# A minibinder against an archaeal polymerase thumb domain protein

The target is a DNA polymerase beta thumb domain-containing protein from Archaea: MSLKKDLPLEAAERVALDFLAKTKGLYSKCLLAGSIRRKEPVVHDIDFAVIPKGKDFAAWKDRVTKRVGEIGGSVGPFGDTISTFVYKGIQVNLFLCLNADAWGVTQMWATGPKGHTIGMTIKARERGLIINSKGLWTRDEPPRLVKTRTEQEVGRLLGWKFKPPDDRGKGSKKGPVYEE

The starting design is a 72-residue minibinder: FDDDEYYDFKNEKDLKKLLMFFVRSYRKLFKKGFGVTTKDLKEDLKNIADSFNDPEEKEKFKKVTADYFKNQ

Here is the predicted structure of the unmutated complex.
């Protein structure tokens, strides 16, 4: 049985908001991201970008796991970049931002689509930077985190114009960085 | 590479197309003098693989990339 269940956008939004309400108090920041944020008509999973509340990630993992169980969900893979759950028959993914100075990257990473994320990865290398799920980094030894609190800041640093989420992934034929 | 709609990330052929897009892009960066290396490409491919939230897609992409570099 698949951990995913496809829903129309409106139904997925209702499940997402219900999950958020029932997990209140677990996040210092939260953004409903992914295909819902992009306004896709069919949603395959629910994506959030979150900053865990508190400084103790191990304790936070325990609190989230307990709360999801209490609300009738089940826990899937739980890493330090993505935590996965099933709730009301649909997969829920939390894209974890463990350093607030990477929040801009986490928002973009969680919103996708994958083609946009791939483009950002290549563009960062072009700019002498490294972008990954944990933030935007210099190529120093050791690498230094470049502060990105907003998606607009990430775009400025990469020389990439901010696109509303529902326009991302729709300009592939127009991106010279991605095509030669 | 802006549109996931054109790729079935469970299809090995489509994953190879994605991989070759990365390879070509990094070759262009190298030609232009941006100082990118095979290690940089491997690191970025691993990071992209870890961004797949579907375990089947993630493991298939990891396999496709590993197979590519074994044959280089």
């Amino acid at each position: 049985m698949s951990l995913k269940k496809d829903l129309p956008l409106e139904a997925a939004e209702r499940v997402a908001l219900d999950f958020l309400a029932k997990t209140k108090g677990l996040y210092s920041k939260c953004l409903l991201a992914g295909s819902i944020r992009r306004k896709e008509p069919v949603v395959h999973d629910i994506d959030f970008a979150v900053i865990p509340k508190g400084k103790d990630f191990a304790a936070w993992k325990d609190r989230v796991t307990k709360r999801v169980g209490e609300i009738g969900g089940s826990v899937g893979p739980f890493g330090d970049t993505i935590s996965t759950f099933v709730y009301k028959g649909i997969q829920v993914n939390l894209f974890l931002c463990l350093n607030a100075d990477a929040w801009g990257v986490t928002q973009m990473w969680a919103t996708g689509p994958k083609g946009h994320t791939i483009g950002m990865t290549i563009k960062a290398r072009e700019r002498g930077l490294i972008i990954n799920s944990k933030g935007l980094w210099t190529r120093d030894e050791p690498p230094r985190l470049v502060k990105t609190r907003t998606e607009q800041e990430v775009g400025r640093l990469l020389g990439w114009k901010f696109k509303p989420p529902d326009d991302r992934g729709k300009g592939s034929k127009k991106g010279p960085v991605y095509e030669e | 590479f802006d549109d996931d709609e054109y790729y079935d990330f469970k299809n090995e052929k489509d994953l190879k197309k994605l991989l070759m897009f990365f390879v070509r892009s990094y070759r262009k960066l190298f030609k232009k003098g941006f100082g990118v290396t095979t290690k940089d490409l491997k690191e970025d491919l691993k990071n992209i693989a870890d961004s797949f939230n579907d375990p089947e897609e993630k493991e298939k992409f990891k396999k496709v990339t590993a197979d590519y570099f074994k044959n280089q």

The site centres on a target helix bearing Lys114, Ile118, Thr121, Ile122, Arg125 and Glu126. The binder's first helix covers the two isoleucines with Leu18, Phe21 and Phe22, while its second offers Asp40, Glu43 and Asp44 to the arginine. All structures here are predicted, and every binding outcome is inferred from them rather than measured. Each trial is compared with the baseline, the best design so far.

## The helical face and its flanking loops

Trial 1 combines Asp2Glu, Phe22His, Lys32Ile and Asp40Asn, and we'd expect binding to be much weaker than the baseline's. The variant cannot be placed reliably on the target. A more polar ring beside target Ile118 and Ile122 is one plausible cause, but the edits cannot be separated.

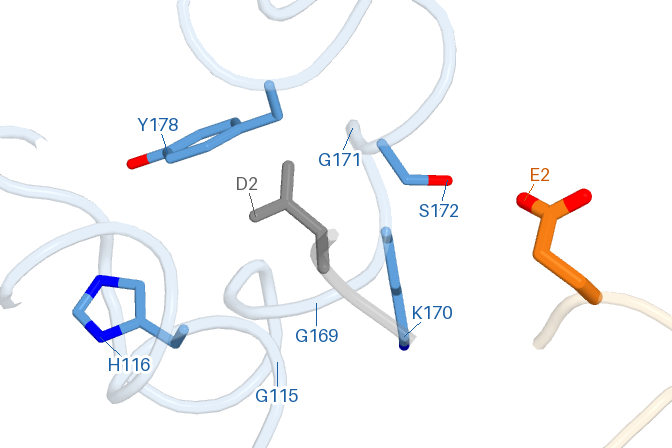
Asp2Glu near target Gly169 and Tyr178, overlaid on the earlier pose, with the old side chain gray, the new one orange and target residues blue. These views use one predicted model apiece and draw its polar contacts as dashes; only those that persist from model to model count as bonds in the text.

In trial 2, with Phe22Glu, Leu29Glu, Lys32Met and Asn53Gln, the binder's predicted hold is far weaker. Again no dependable pose emerges. The new acids replace groups that lie against target Ile118, Ile122 and Glu126, so charge burial and repulsion may both contribute.

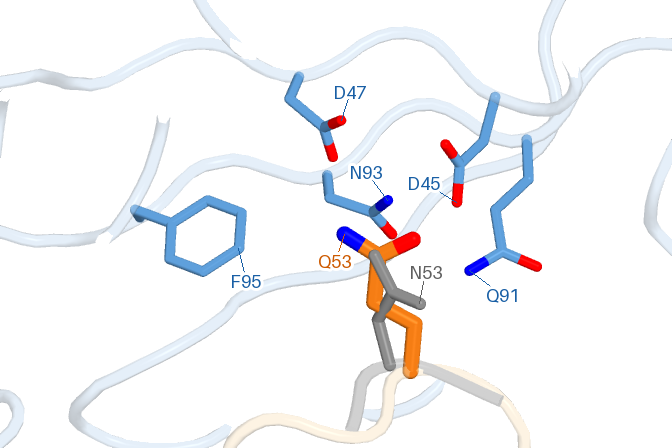
Asn53Gln, overlaid on the earlier pose, near target Gln91, Asn93 and Phe95.

Trial 3, Phe34Tyr, appears to have no real effect on predicted binding. Either ring at this loop position rests against target Glu126, and the added hydroxyl finds no hydrogen-bond partner on the target. The starting design remains the baseline.

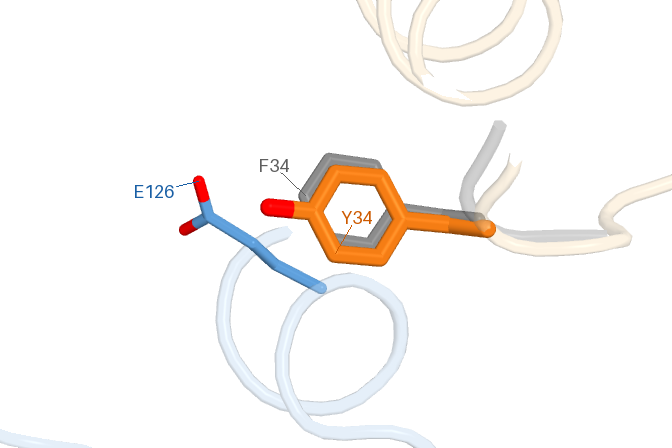
Phe34Tyr beside target Glu126.

With Asp44Asn, in trial 4, binding is expected to fall sharply. Binder Asp44 touches target Thr121 and forms a salt bridge with Arg125, whereas the variant has no trustworthy pose. Asparagine is nearly the same size but neutral, which suggests that the charge matters here.

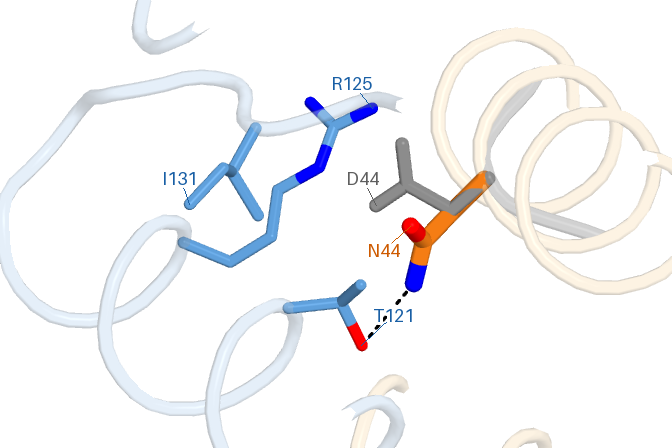
Asp44Asn with target Thr121, Arg125 and Ile131.

The computed outcome of trial 5, Leu29Ala, is a large loss. Leucine reaches from the first helix to target Glu126, while alanine keeps no lasting contact, and binder Phe21 also parts from target Ile118 and Tyr178. The position probably needs enough length to span the gap.

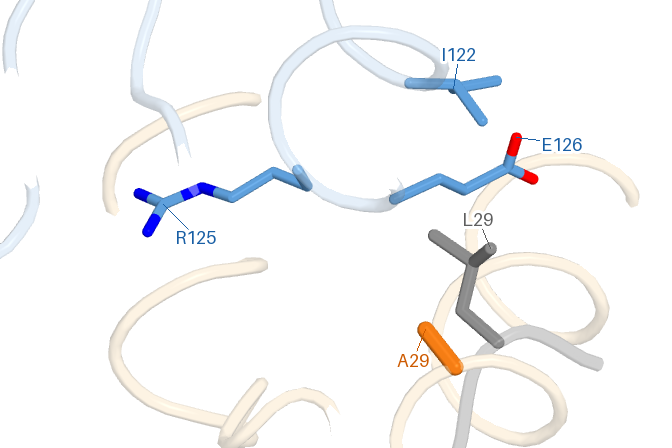
Leu29Ala opposite target Ile122, Arg125 and Glu126.

For trial 6, which joins Asp2Ile, Phe22Leu, Lys32Thr and Asp44Glu, we'd expect much weaker binding. The variant's placement is too uncertain to assign contacts. Glutamate retains the charge facing target Arg125, and its extra carbon could misalign the salt bridge, but the other edits may equally be responsible.

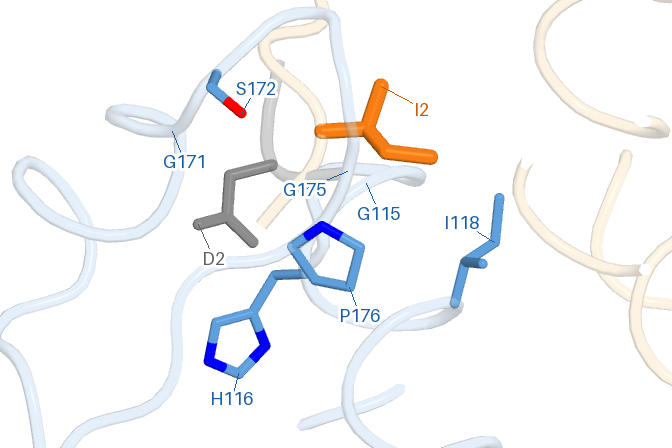
Asp2Ile near target Gly115, His116 and Ile118.

In trial 7, Tyr26Gln, the modelled hold on the target is far weaker. The tyrosine on the first helix lies against target Arg125, which glutamine only grazes. An aromatic ring offers arginine a broad, electron-rich surface, and losing it plausibly explains the drop.

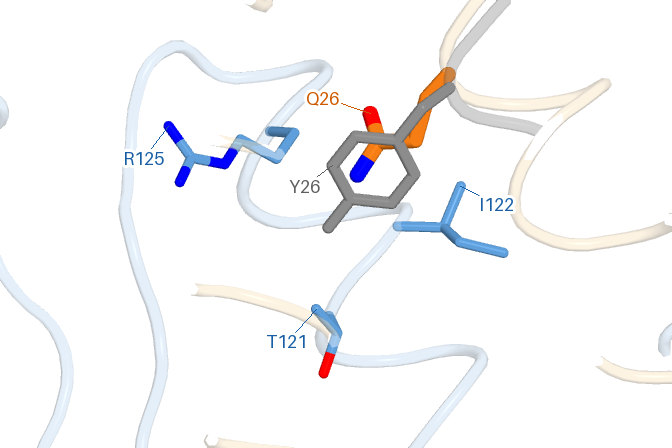
Tyr26Gln with target Thr121, Ile122 and Arg125.

Trial 8, Phe22Tyr, appears to leave predicted binding about the same. The ring still covers target Ile118 and Ile122 and adds a hydrogen bond to Thr121. However, the binder shifts and its Asp44 loses contact with that threonine, so gains and losses may cancel. The edit is not kept.

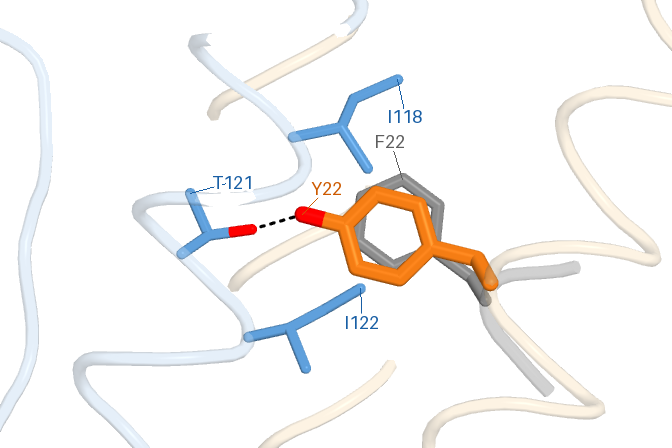
Phe22Tyr with target Ile118, Thr121 and Ile122.

With Asp40Ser, in trial 9, binding is expected to stay level with the baseline. Serine gives up the salt bridges to target Arg125 and Arg139, and the pose adjusts, bringing binder Phe22 against target Thr121. Those bridges seem more dispensable than the one from binder Asp44. The baseline retains its aspartate.

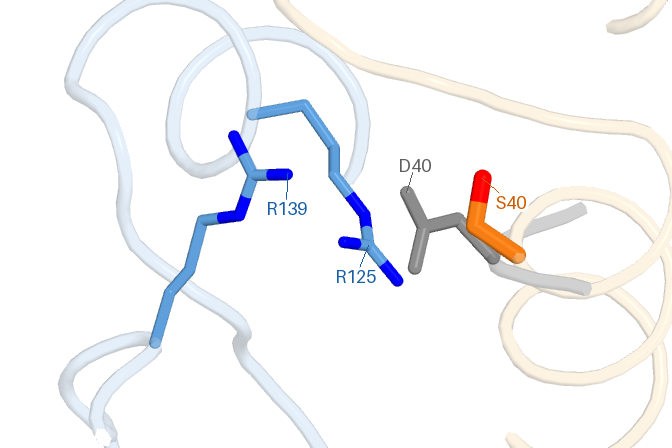
Asp40Ser beside target Arg125 and Arg139.

The predicted outcome of trial 10, Val36Asp, is a loss. Valine in this loop rests against target Arg125, but aspartate forms no stable contact, and nearby binder Phe34 leaves target Glu126. An acid near an arginine does not guarantee a salt bridge, and nonpolar packing seems more useful here.

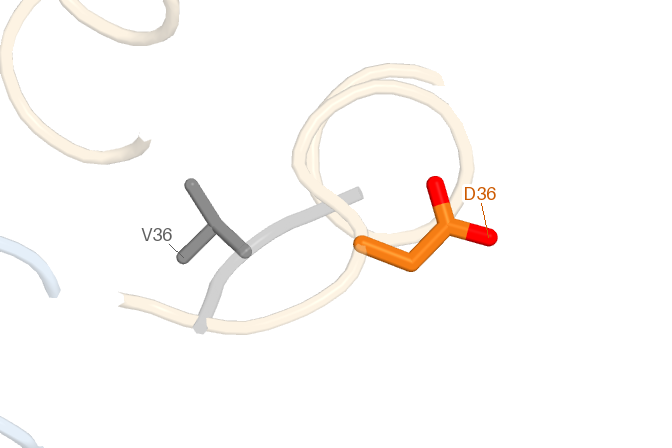
Val36Asp, with the old binder overlaid on the new pose and no target residue close enough to draw.

## The third helix and the N-terminal loop

For trial 11, Pro55Tyr, we'd expect binding to be stronger than the baseline's. Neither residue at this third-helix position keeps contact with the target, so local contacts do not explain the gain. Far along the chain, binder Asp2 acquires a salt bridge to target Lys163 and hydrogen bonds to the backbone of Gly169 and Gly171. Removing proline's backbone constraint may act indirectly. Pro55Tyr enters the baseline.

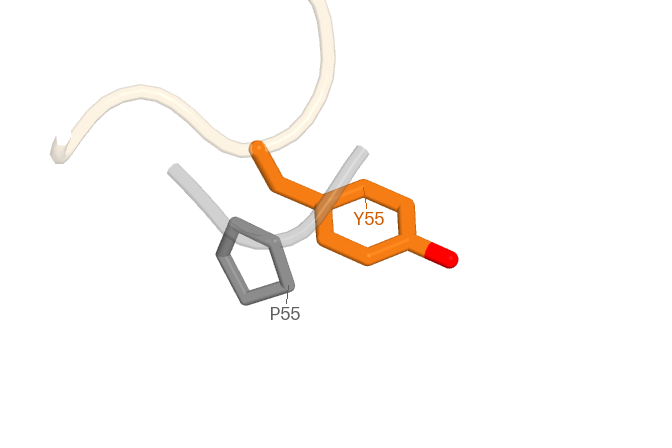
Pro55Tyr, with no target residue close enough to draw.

In trial 12, with Asp4Ile, Phe9Trp, Ser25Leu and Asn53Gln, the predicted hold is weaker. Binder Asp4 hydrogen-bonds to the backbone of target Lys114, Gly115 and Gly169. Isoleucine instead makes packing contacts with target Gly115, Ile118, Gly175 and Pro176, and in the shifted pose binder Asp2 loses hydrogen bonds too. The other new side chains each touch more of the target, apparently without compensating, though no single edit can be blamed.

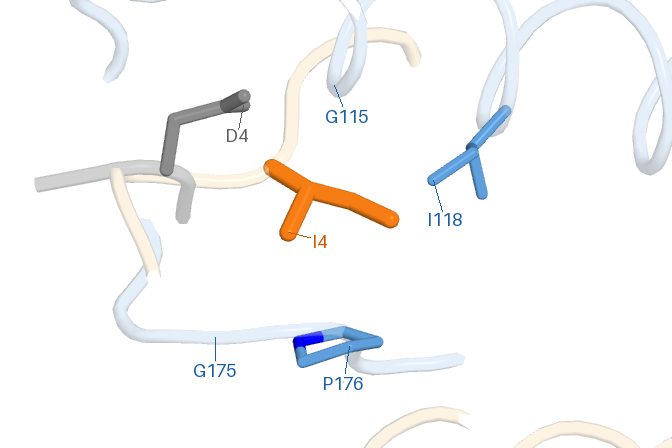
Asp4Ile near target Gly115, Ile118, Gly175 and Pro176, with the old binder overlaid on the new pose.

## Across the site, from Glu126 to the strands

Trial 13, combining Phe22Leu, Arg24Asn, Leu29Met and Glu43Gln, appears to improve predicted binding. Binder Leu22 preserves the contacts with target Ile118 and Ile122, and flexible Met29 reaches target Arg125 as well as Glu126. Binder Gln43 gives up a salt bridge to that arginine, while position 24 stays out of the interface.

Methionine's reach is an attractive explanation, but the gain belongs to the whole set, and all four edits are carried forward. The result also shows that Phe22Leu, present in trial 6, can be accommodated.

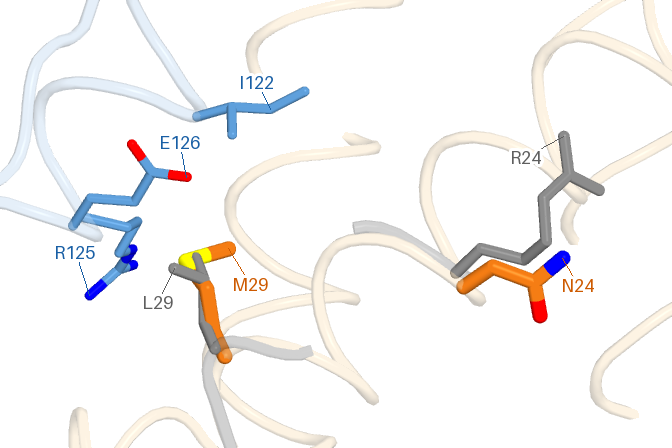
Leu29Met and Arg24Asn, with target Ile122, Arg125 and Glu126.

With Asn53Thr, in trial 14, binding is expected to stay about level. This loop residue trades a hydrogen bond to target Asp47 for bonds to Asp45 and Gln91 and contact with Asn93 and Phe95. Meanwhile binder Asp2 loses its links to target Lys163 and Gly169, perhaps offsetting any benefit. The baseline is unchanged.

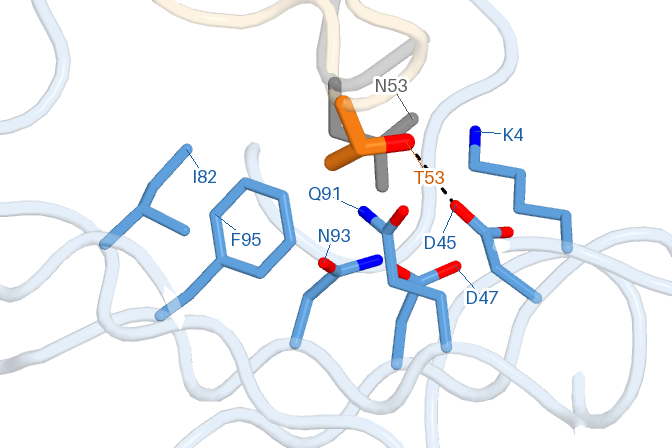
Asn53Thr among target Asp45, Asp47, Gln91, Asn93 and Phe95.

## Around Lys114 and the isoleucine patch

The computed outcome of trial 15, Ser51Met, is a loss. Serine on the second helix touches only target Trp109, whereas methionine also reaches Lys114, Thr117 and Ile118. Yet the binder moves, and its Asp2 separates from target Lys163 and Gly169. The larger side chain may win local contact at the expense of overall fit.

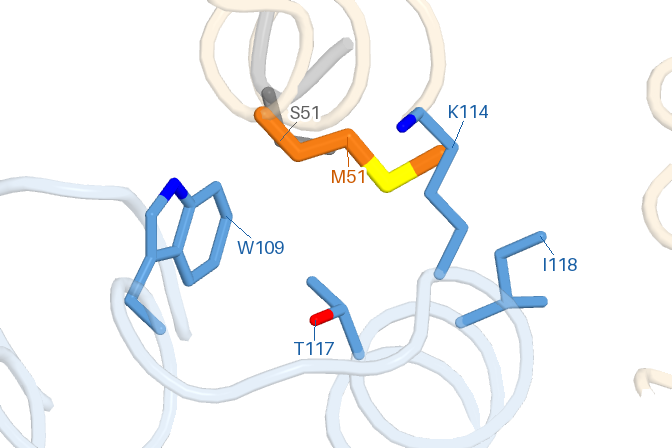
Ser51Met with target Trp109, Lys114, Thr117 and Ile118.

For trial 16, Glu57Arg, we'd expect far weaker binding. Glutamate on the third helix forms a salt bridge with target Lys114. Arginine finds no lasting partner, the pose changes, and contacts from the binder's N-terminal loop are lost. Replacing attraction with like-charge repulsion is the likely cause.

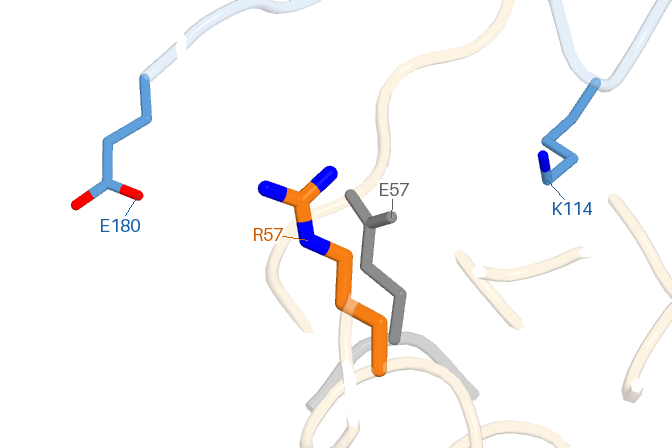
Glu57Arg with target Lys114 and Glu180.

In trial 17, Phe21Ile, the modelled hold is much weaker. Phenylalanine sits against target Ile122, while isoleucine only brushes that residue and Ile118. The binder shifts, and its Asp2 leaves target Gly169. Both side chains are hydrophobic, so the ring's reach and shape probably make the difference.

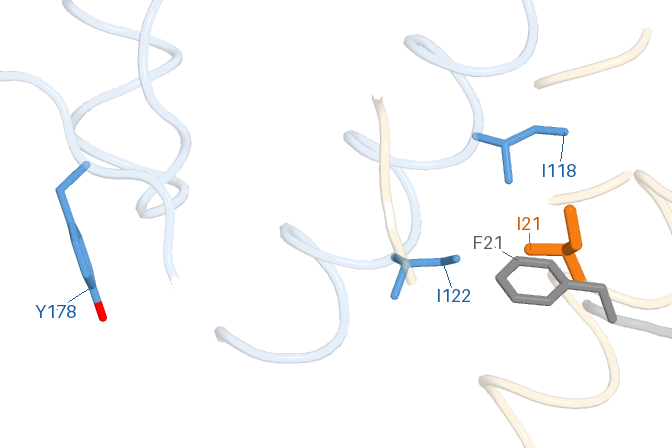
Phe21Ile near target Ile118, Ile122 and Tyr178.

## The interface as a whole

The best design comes from trial 13 and is predicted to bind far more strongly than the start. It carries Phe22Leu, Arg24Asn, Leu29Met, Glu43Gln and Pro55Tyr: FDDDEYYDFKNEKDLKKLLMFLVNSYRKMFKKGFGVTTKDLKQDLKNIADSFNDYEEKEKFKKVTADYFKNQ

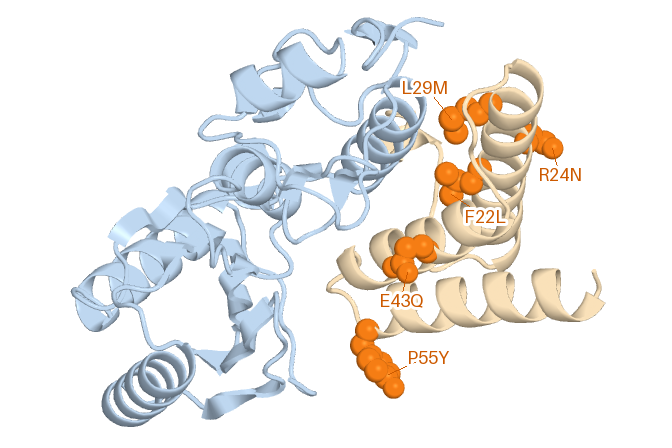
The final complex, with the target pale blue, the binder pale orange and side chains that differ from the start as orange spheres.

The predictions favor nonpolar cover for target Ile118 and Ile122, with a ring at binder position 21 and leucine or an uncharged aromatic such as phenylalanine or tyrosine at 22. Around target Arg125 and Glu126, they favor binder Asp44, aromatic Tyr26, nonpolar Val36 and a long hydrophobic side chain at 29. The binder's acids at 40 and 43 seem less important.

Toward the other end of the target helix, the predictions favor an acid at binder position 57 facing target Lys114, a small residue at 51, and binder Asp2 and Asp4 bonded to the target's backbone. Tyrosine is preferred to proline at binder position 55, despite lying outside the interface. The changes to avoid in the binder are neutralizing Asp44, reversing the charge at 57, putting an acid at 36, shortening 29, enlarging 51, and removing the rings at 21 or 26.